# Fitting a minibinder to a Phytoplasma NifU domain

A methionine lies on the face of a target helix, its flexible, nonpolar side chain set among histidines and a tyrosine. It belongs to the NIF system FeS cluster assembly NifU N-terminal domain-containing protein from Phytoplasma. The binder facing it has 63 residues, arranged as two helices joined by a loop.

Target sequence: MPERNKMFDAKKHEIIMKHYHNPQNQTDVRLPGYIPFEKQTSYCGDKVIIQLKCDNNKIIDIKYEANICSICVASASVMSVYLQHLTKTQTLNKINHFMAMVQNQTYDSTLLNSDLKSFDIVYQLPGKINCVLLPWQTLQEFLLG

Starting binder: NEELRRMLEREKERVEAKAAEVFVALFGDDDASREERREYVREARMYHREIDALERMLAELDN

This is the structural model for those sequences.
Amino acid sequence: MPERNKMFDAKKHEIIMKHYHNPQNQTDVRLPGYIPFEKQTSYCGDKVIIQLKCDNNKIIDIKYEANICSICVASASVMSVYLQHLTKTQTLNKINHFMAMVQNQTYDSTLLNSDLKSFDIVYQLPGKINCVLLPWQTLQEFLLG
Amino acid sequence: NEELRRMLEREKERVEAKAAEVFVALFGDDDASREERREYVREARMYHREIDALERMLAELDN
């Protein structure tokens, strides 16, 4: 199965590399009007700080600070691009399906665009699933809390 | 053109394997230095450009 998709995997690798090399929405500056929150895990030593701007029950902008491993940077970047302009409910739904995909569980592929779906190859990186999930879990916990 | 197509497909597969190795090295190795990571990025970009060129050549054979 993985060998059948090697060319497709290369395109997914390129998308993830792009988000690592030129991460979107990364900042180490505290932004006025944003709500900061964070999460750290012990198994990869990563810490993600997210700054969220909301208006009328919708996410307007997502920024993050990347003192984190390389795959976590790429994950945070793609999250910050594709979760904008969603309501709380829409955001939580897309988070749930992205996290299900990364964990090799059933998910609705119509909720995830091709850039997000590139992360279904994380199985090639044993021990990195939790690093990929960290930015998404950080946002999920804030929205639920 | 079938022989040329097979040669291009084999070369593309070889380069894709190298790109996958670089991907695993970059994202799977927590011990890589900042300089090593920059080199992995440069290598990955080179391999992806090669893959794009090979795909274009293969597409031209279909015309």
């Amino acid at each position: 199965m993985p060998e059948r998709n090697k060319m497709f995997d290369a395109k997914k690798h390129e998308i993830i590399m792009k988000h690592y090399h030129n991460p979107q929405n990364q900042t180490d500056v505290r932004l006025p009007g944003y709500i900061p929150f964070e999460k750290q895990t012990s198994y990869c030593g990563d810490k993600v700080i997210i700054q969220l701007k909301c208006d009328n029950n919708k996410i307007i902008d997502i920024k993050y600070e990347a003192n984190i491993c390389s795959i976590c940077v790429a994950s945070a970047s793609v999250m910050s691009v594709y979760l904008q302009h969603l309501t709380k409910t829409q955001t939580l739904n897309k988070i749930n399906h992205f996290m299900a995909m990364v964990q090799n569980q059933t998910y609705d592929s119509t909720l995830l665009n091709s850039d997000l779906k590139s992360f279904d190859i994380v199985y090639q990186l044993p021990g990195k699933i939790n690093c990929v999930l960290l930015p998404w879990q950080t946002l999920q916990e804030f929205l639920l809390g | 053109n079938e022989e040329l197509r097979r040669m291009l497909e084999r070369e593309k597969e070889r380069v894709e394997a190298k790109a996958a190795e670089v991907f695993v090295a970059l994202f799977g190795d927590d011990d890589a230095s900042r300089e090593e990571r920059r080199e992995y990025v440069r290598e990955a970009r080179m391999y992806h450009r090669e893959i794009d060129a090979l795909e274009r050549m293969l597409a031209e054979l279909d015309n």

The structures and effects described here come from computational prediction, and real binding may differ. Each trial modifies the best design so far, called the template, and is compared with it. All substitutions are in the binder.

## Trial 1: E16N, F23Y, R45F and E55R

Binder F23 rests against target H13, I16, I121 and L125, while E55 forms a salt bridge with target K11. Binder E16 and R45 only graze target A10 and H21, respectively. With all four replaced, the prediction is probably a looser complex than the starting design.

Y23 hydrogen-bonds to the backbone of target I121 and reaches F8 but loses I16, and F45 settles against target M17, K18 and H21. R55 puts a positive charge beside target K11. That repulsion is a plausible cost, though the substitutions cannot be separated here.

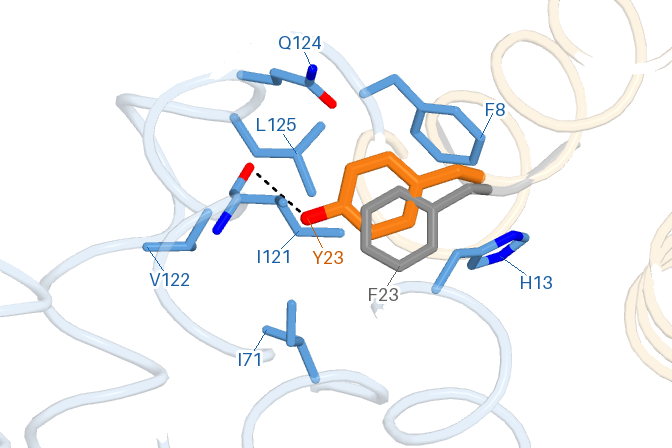
F23Y near target F8, H13, I121 and L125, with the old side chain gray, the new one orange and target residues blue. In every panel, a dashed line is a polar contact in that particular model; some don't hold up in repeat predictions, and the text doesn't count them.

## Trial 2: K12P and E16R

Binder K12 has no lasting contact with the target, and E16 brushes target A10. When proline and arginine are introduced, the predicted complex is much weaker.

No reliable binding arrangement emerges. Proline lacks the amide hydrogen that helical hydrogen bonding needs, so it may disrupt the first helix, although the charge reversal could also contribute.

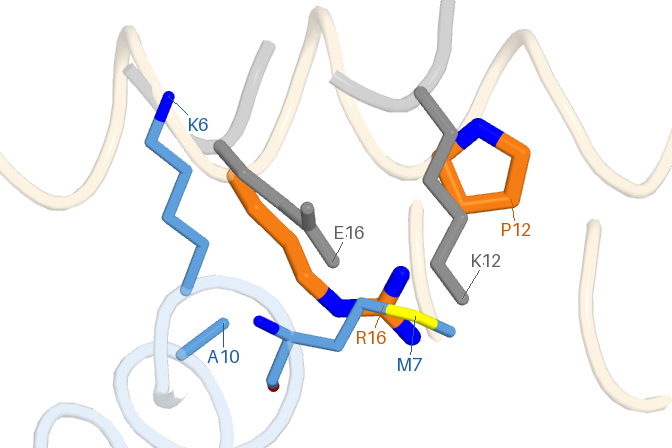
K12P and E16R with target K6, M7 and A10.

## Trial 3: L26I and F27I

Binder L26 lies against target Y20, and its backbone hydrogen-bonds to target S70. F27 nestles among target I16, M17, Y20, S70, I71 and L125. After both become isoleucine, the binder is predicted to hold on far more loosely.

Its position on the target becomes uncertain. Isoleucine is nonpolar too, but it branches close to the backbone and has no ring, which suggests that shape matters at one or both positions.

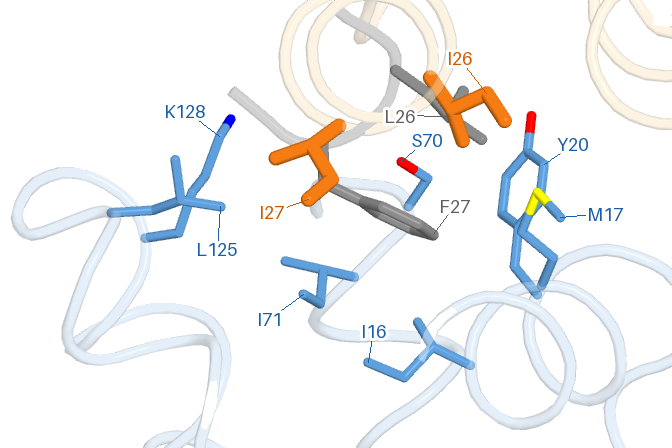
L26I and F27I with target I16, M17, Y20, S70, I71 and L125.

## Trial 4: R45F

Binder R45, on the second helix, makes only glancing contact with target H21. With R45F alone, the binder is expected to bind more tightly, and this variant becomes the template.

The ring covers target M17, K18 and H21. A methionine, a lysine's hydrocarbon stem and a histidine ring all offer surfaces that plausibly suit phenylalanine better than charged arginine. The loss in trial 1 therefore seems to arise from the other substitutions.

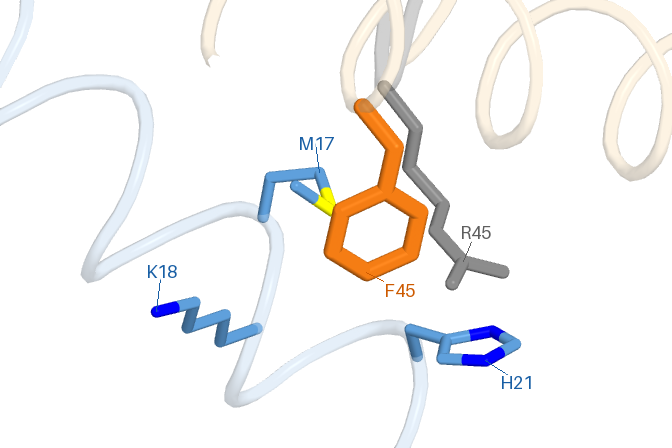
R45F beside target M17, K18 and H21.

## Trial 5: A17S

Binder A17 sits on the first helix without a steady target partner. For A17S, predicted binding is probably indistinguishable from that of the template, which is retained.

Serine just reaches target N5. So marginal a contact apparently gives its hydroxyl little to contribute.

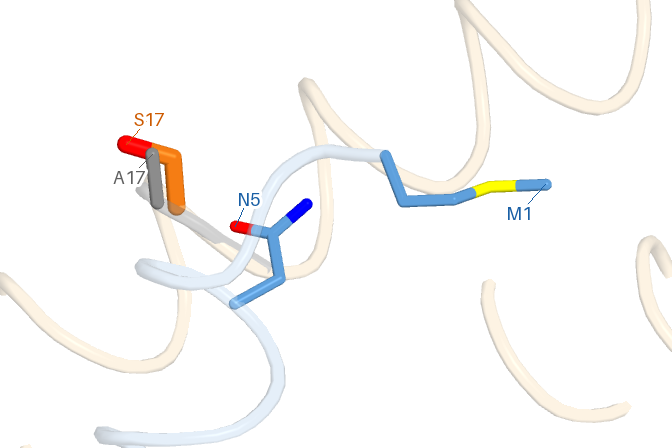
A17S with target M1 and N5.

## Trial 6: A44G

The methyl group of binder A44 presses against target M17. When A44G is introduced, the modelled complex is tighter, and the glycine is carried forward.

G44 only skims M17, so the contacts do not explain the gain. Glycine usually destabilizes a helix, but here it might leave the methionine more room to settle.

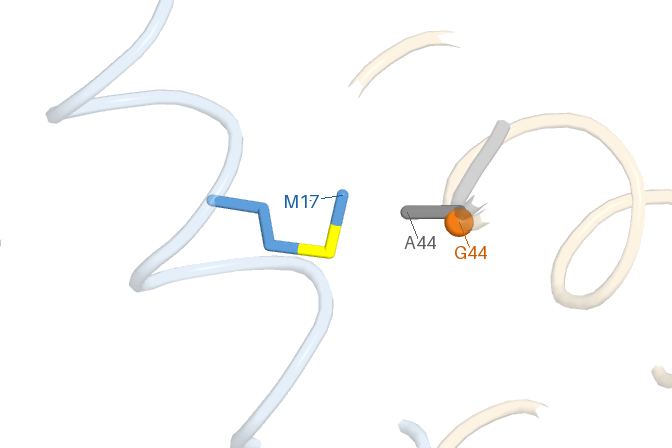
A44G opposite target M17.

## Trial 7: L26K

In the current template, binder L26 touches both target M17 and Y20 and keeps its backbone hydrogen bond to target S70. After L26K, the binder is expected to hold on far more loosely.

The prediction finds no dependable placement. Lysine could in principle make the same backbone bond, so the likelier problem is exchanging a compact nonpolar side chain for a long, charged one.

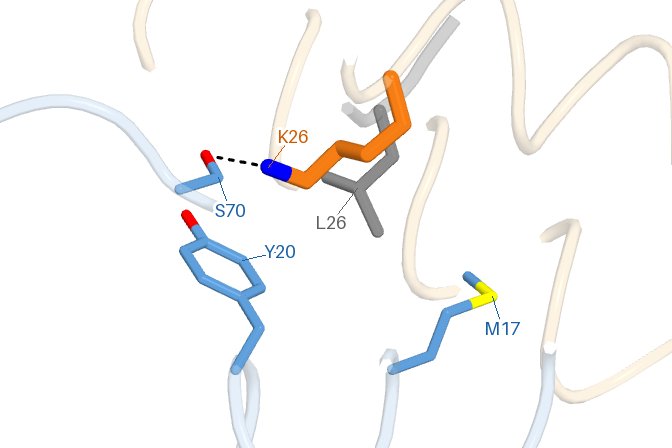
L26K with target M17, Y20 and S70.

## Trial 8: L26Y

Tyrosine now replaces the same leucine, which sits against target M17 and Y20. With L26Y, the binder is expected to bind much less tightly.

Again no convincing complex forms, and leucine stays. The ring may be too bulky for the space. Together with the lysine and isoleucine variants, this suggests a need for leucine's particular shape as well as its nonpolar character.

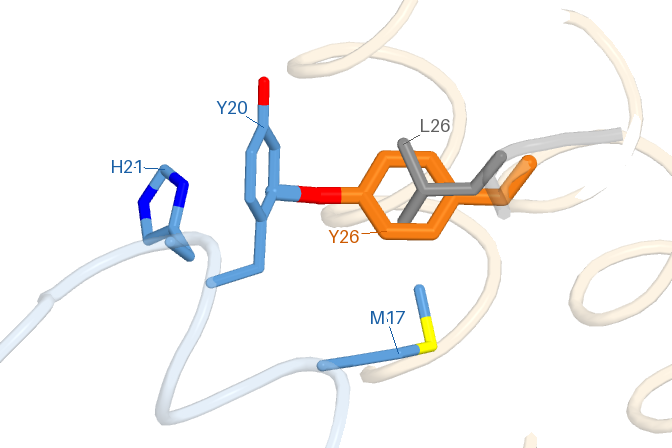
L26Y with target M17, Y20 and H21.

## Trial 9: V41A and D52N

Binder V41 contacts target Y20 and H21. Binder D52 pairs with target K11 but also lies near the like charge of target E14. With alanine and asparagine in their places, the predicted fit is probably looser than the template's.

A41 has only faint contact with target M17 and H21, as does N52 with target K11 and E14. The lost packing and salt bridge apparently outweigh any relief of repulsion, though their shares are unknown.

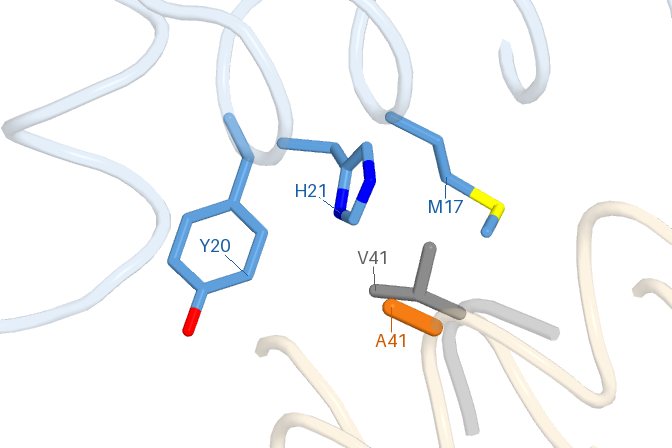
V41A near target M17, Y20 and H21.

## Trial 10: A19N, V24I, F27Y and D52A

Binder A19 and V24 lightly touch target H13 and L125, respectively. F27 fills the pocket lined by target I16, M17, Y20, S70 and I71, and D52 pairs with target K11. When all four substitutions are introduced, the computed complex is much weaker.

N19 meets target F8 and hydrogen-bonds to H13, while I24 rests on target L125. Y27 trades packing against target M17 for a hydrogen bond to its backbone. Binder F23 shifts from target I16 toward F8, and A52 loses the salt bridge. The new hydrogen bonds may not repay the cost of burying polar groups and disturbing the central packing.

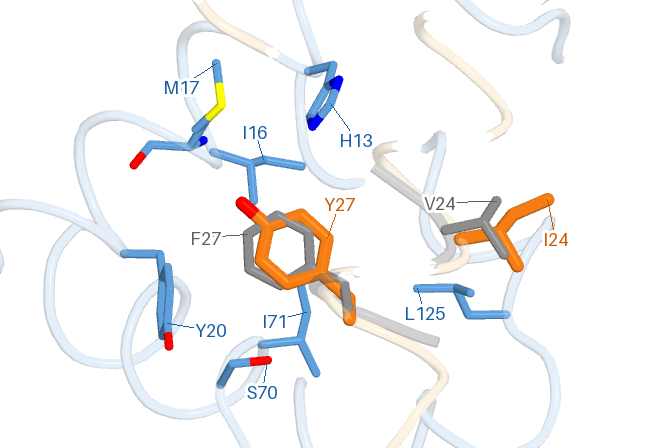
V24I and F27Y with target I16, M17, Y20, S70, I71 and L125.

## Trial 11: Y40W

Binder Y40 sits at the edge of the interface, just brushing target M17. After Y40W, the binder is predicted to hold on about as tightly as the template, which stays in place.

Tryptophan finds no steady target contact, so its larger surface presumably goes unused.

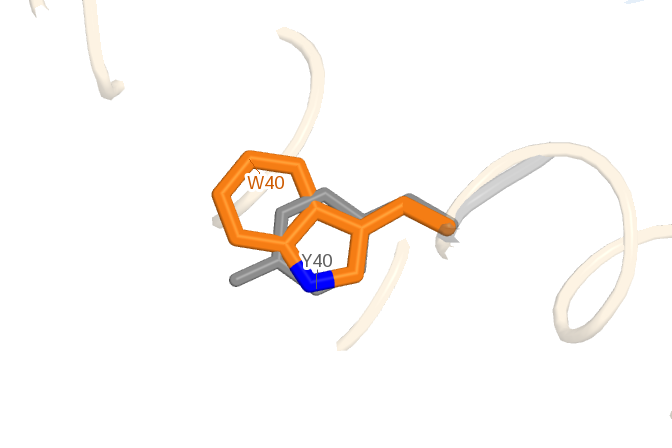
Y40W, with no target residue close enough to be drawn.

## Trial 12: H48F

Binder H48 lies against target A10 and E14. With H48F, the binder is expected to bind about as tightly as before, and the template is unchanged.

The ring contacts target H13, E14 and M17, while binder A19 gains target F8 and binder I51 gains target A10. These additions bring no clear benefit, perhaps because they are offset by placing a nonpolar ring beside a glutamate.

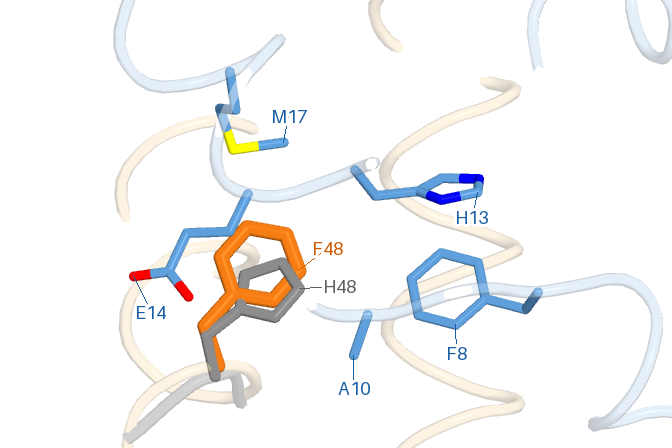
H48F among target F8, A10, H13, E14 and M17.

## Trial 13: G28T and H48F

Binder G28, at the end of the first helix, scarcely reaches target K128, and H48 rests on target A10 and E14. The doubly substituted binder is predicted to be probably tighter than the template, and replaces it.

T28 lies against target L125 and K128, and F48 makes the same contacts as in trial 12. Since H48F alone changes little, the threonine's added packing is the likely source of the gain, alone or in concert with F48. The improvement comes even though binder E55 loses its salt bridge to target K11 and binder F27 loses touch with target M17.

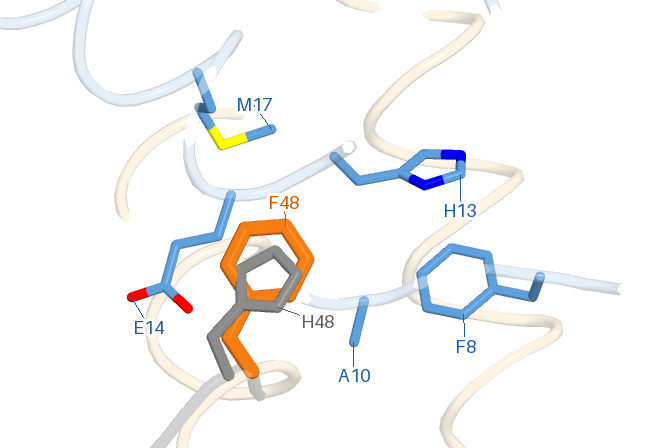
H48F, in the variant also carrying G28T, with target F8, A10, H13, E14 and M17.

## Trial 14: A20Q, E36A, R37K and F48L

Binder A20 touches target F8, E36 has no stable partner, R37 hydrogen-bonds to target S70, and F48 covers target H13, E14 and M17. When these substitutions are introduced, the modelled complex is tighter, and all four enter the template.

Q20 keeps F8 and adds hydrogen bonds to target H13 and Q124. K37 preserves the bond to S70, A36 remains out of contact, and L48 fits against target A10, H13 and E14. Binder F27 regains target M17, and binder I51 moves from target A10 to F8. Glutamine's reach and its ability to donate and accept hydrogen bonds offer an attractive explanation, but no substitution is isolated.

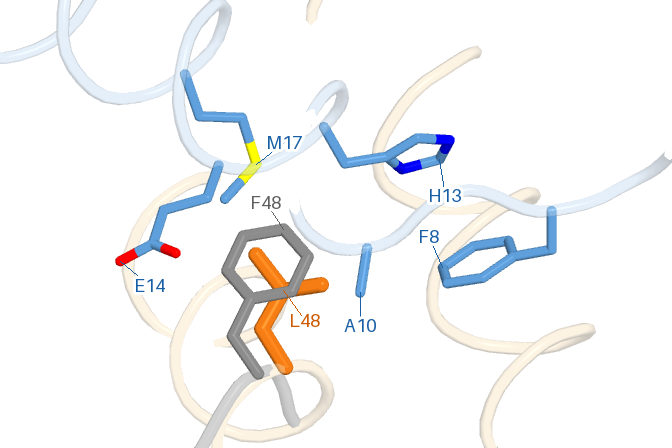
F48L with target F8, A10, H13, E14 and M17.

## Trial 15: A19V and F27Y

Binder A19 now rests on target F8, and F27 contacts target I16, M17, Y20, S70, I71 and L125. After A19V and F27Y, the binder is predicted to hold on more loosely.

V19 adds target H13, but binder L48 loses it, and both Y27 and F23 lose target M17. As in trial 10, the hydroxyl may unsettle a pocket suited to phenylalanine. Both trials also enlarge binder position 19, so crowding there is an alternative explanation.

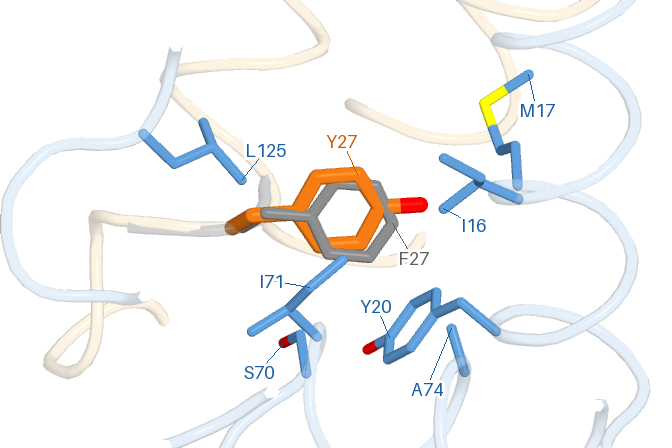
F27Y among target I16, M17, Y20, S70, I71 and L125.

## Trial 16: E13K, A19V, F23D and D30S

Binder E13 grazes target R4, and A19 touches target F8. F23 is enclosed by target H13, I16, M17, I121 and L125, while D30 in the loop forms a salt bridge with target K128. With these four substitutions, the binder is expected to bind far less tightly.

No trustworthy arrangement remains. Placing a small, charged aspartate in a largely nonpolar pocket is the most obvious liability, and the loss of the loop's negative charge may compound it.

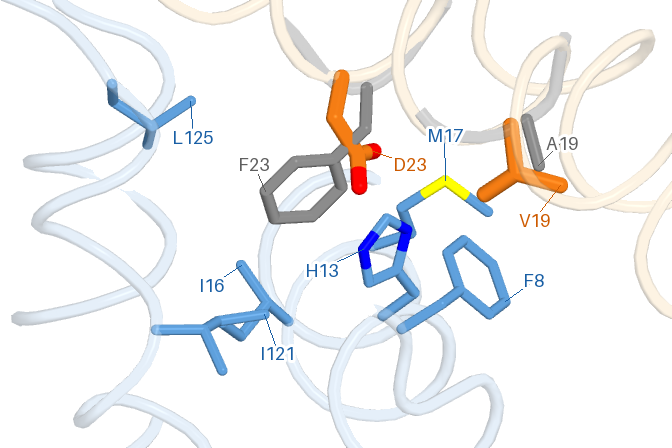
A19V and F23D, laid onto the template's pose, with target F8, H13, I16, M17, I121 and L125.

## Trial 17: E16V, Q20L, K37E and I51S

Binder E16, Q20 and I51 all contact target F8. Q20 also hydrogen-bonds to target H13 and Q124, and K37 to target S70. For this variant, the prediction is probably a looser complex than the template.

V16 keeps F8, but S51 hardly reaches it. L20 leans on Q124 without either hydrogen bond, and E37 bonds to target Y20 in place of S70. Lost polar pairing and thinner cover over F8 could both contribute.

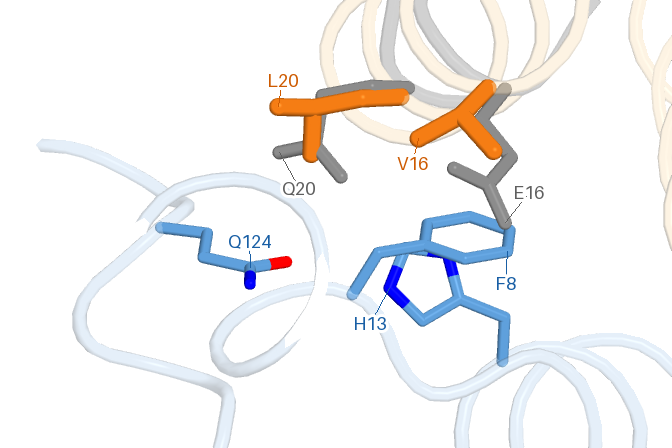
E16V and Q20L with target F8, H13 and Q124.

## The resulting design

The best design is the template from trial 14, carrying A20Q, G28T, E36A, R37K, A44G, R45F and H48L relative to the start. Its interface is confidently modelled, and it is predicted to bind far more tightly than the starting binder.

Final binder: NEELRRMLEREKERVEAKAQEVFVALFTDDDASREAKREYVREGFMYLREIDALERMLAELDN

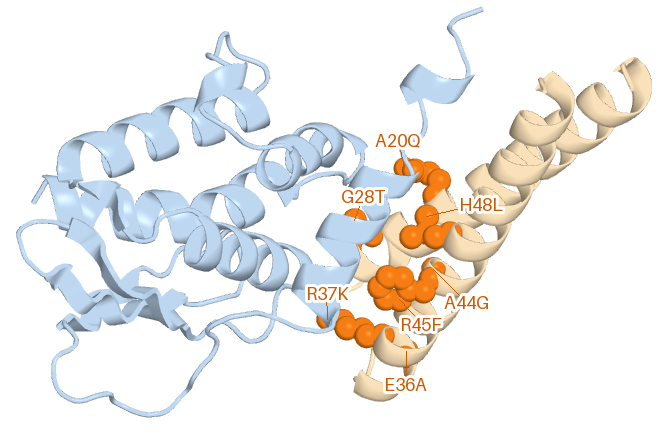
The final complex, with the target pale blue, the binder pale orange and side chains that differ from the start as orange spheres.

## What the target asks of a binder

The predictions favor a nonpolar center, with binder F23 and F27 filling the surface formed by target I16, M17, I71, I121 and L125, and binder L26 against target Y20. On the second helix, they favor phenylalanine at 45 over target M17, K18 and H21, glycine at 44, and retention of V41.

At the margins, the evidence comes mostly from combined substitutions. The preferred design has binder T28 against target L125 and K128, L48 beside target H13 and E14, and A19 and I51 on target F8. Its polar side chains have specific partners: binder Q20 with target H13 and Q124, D30 with target K128, and K37 with target S70.

The predictions argue most directly against lysine or tyrosine at binder position 26. They also caution against polar groups at 23 or 27, proline within the first helix, and positive charge facing target K11. Changes at peripheral binder positions 17 and 40 offer little, and extra contacts alone do not ensure tighter predicted binding.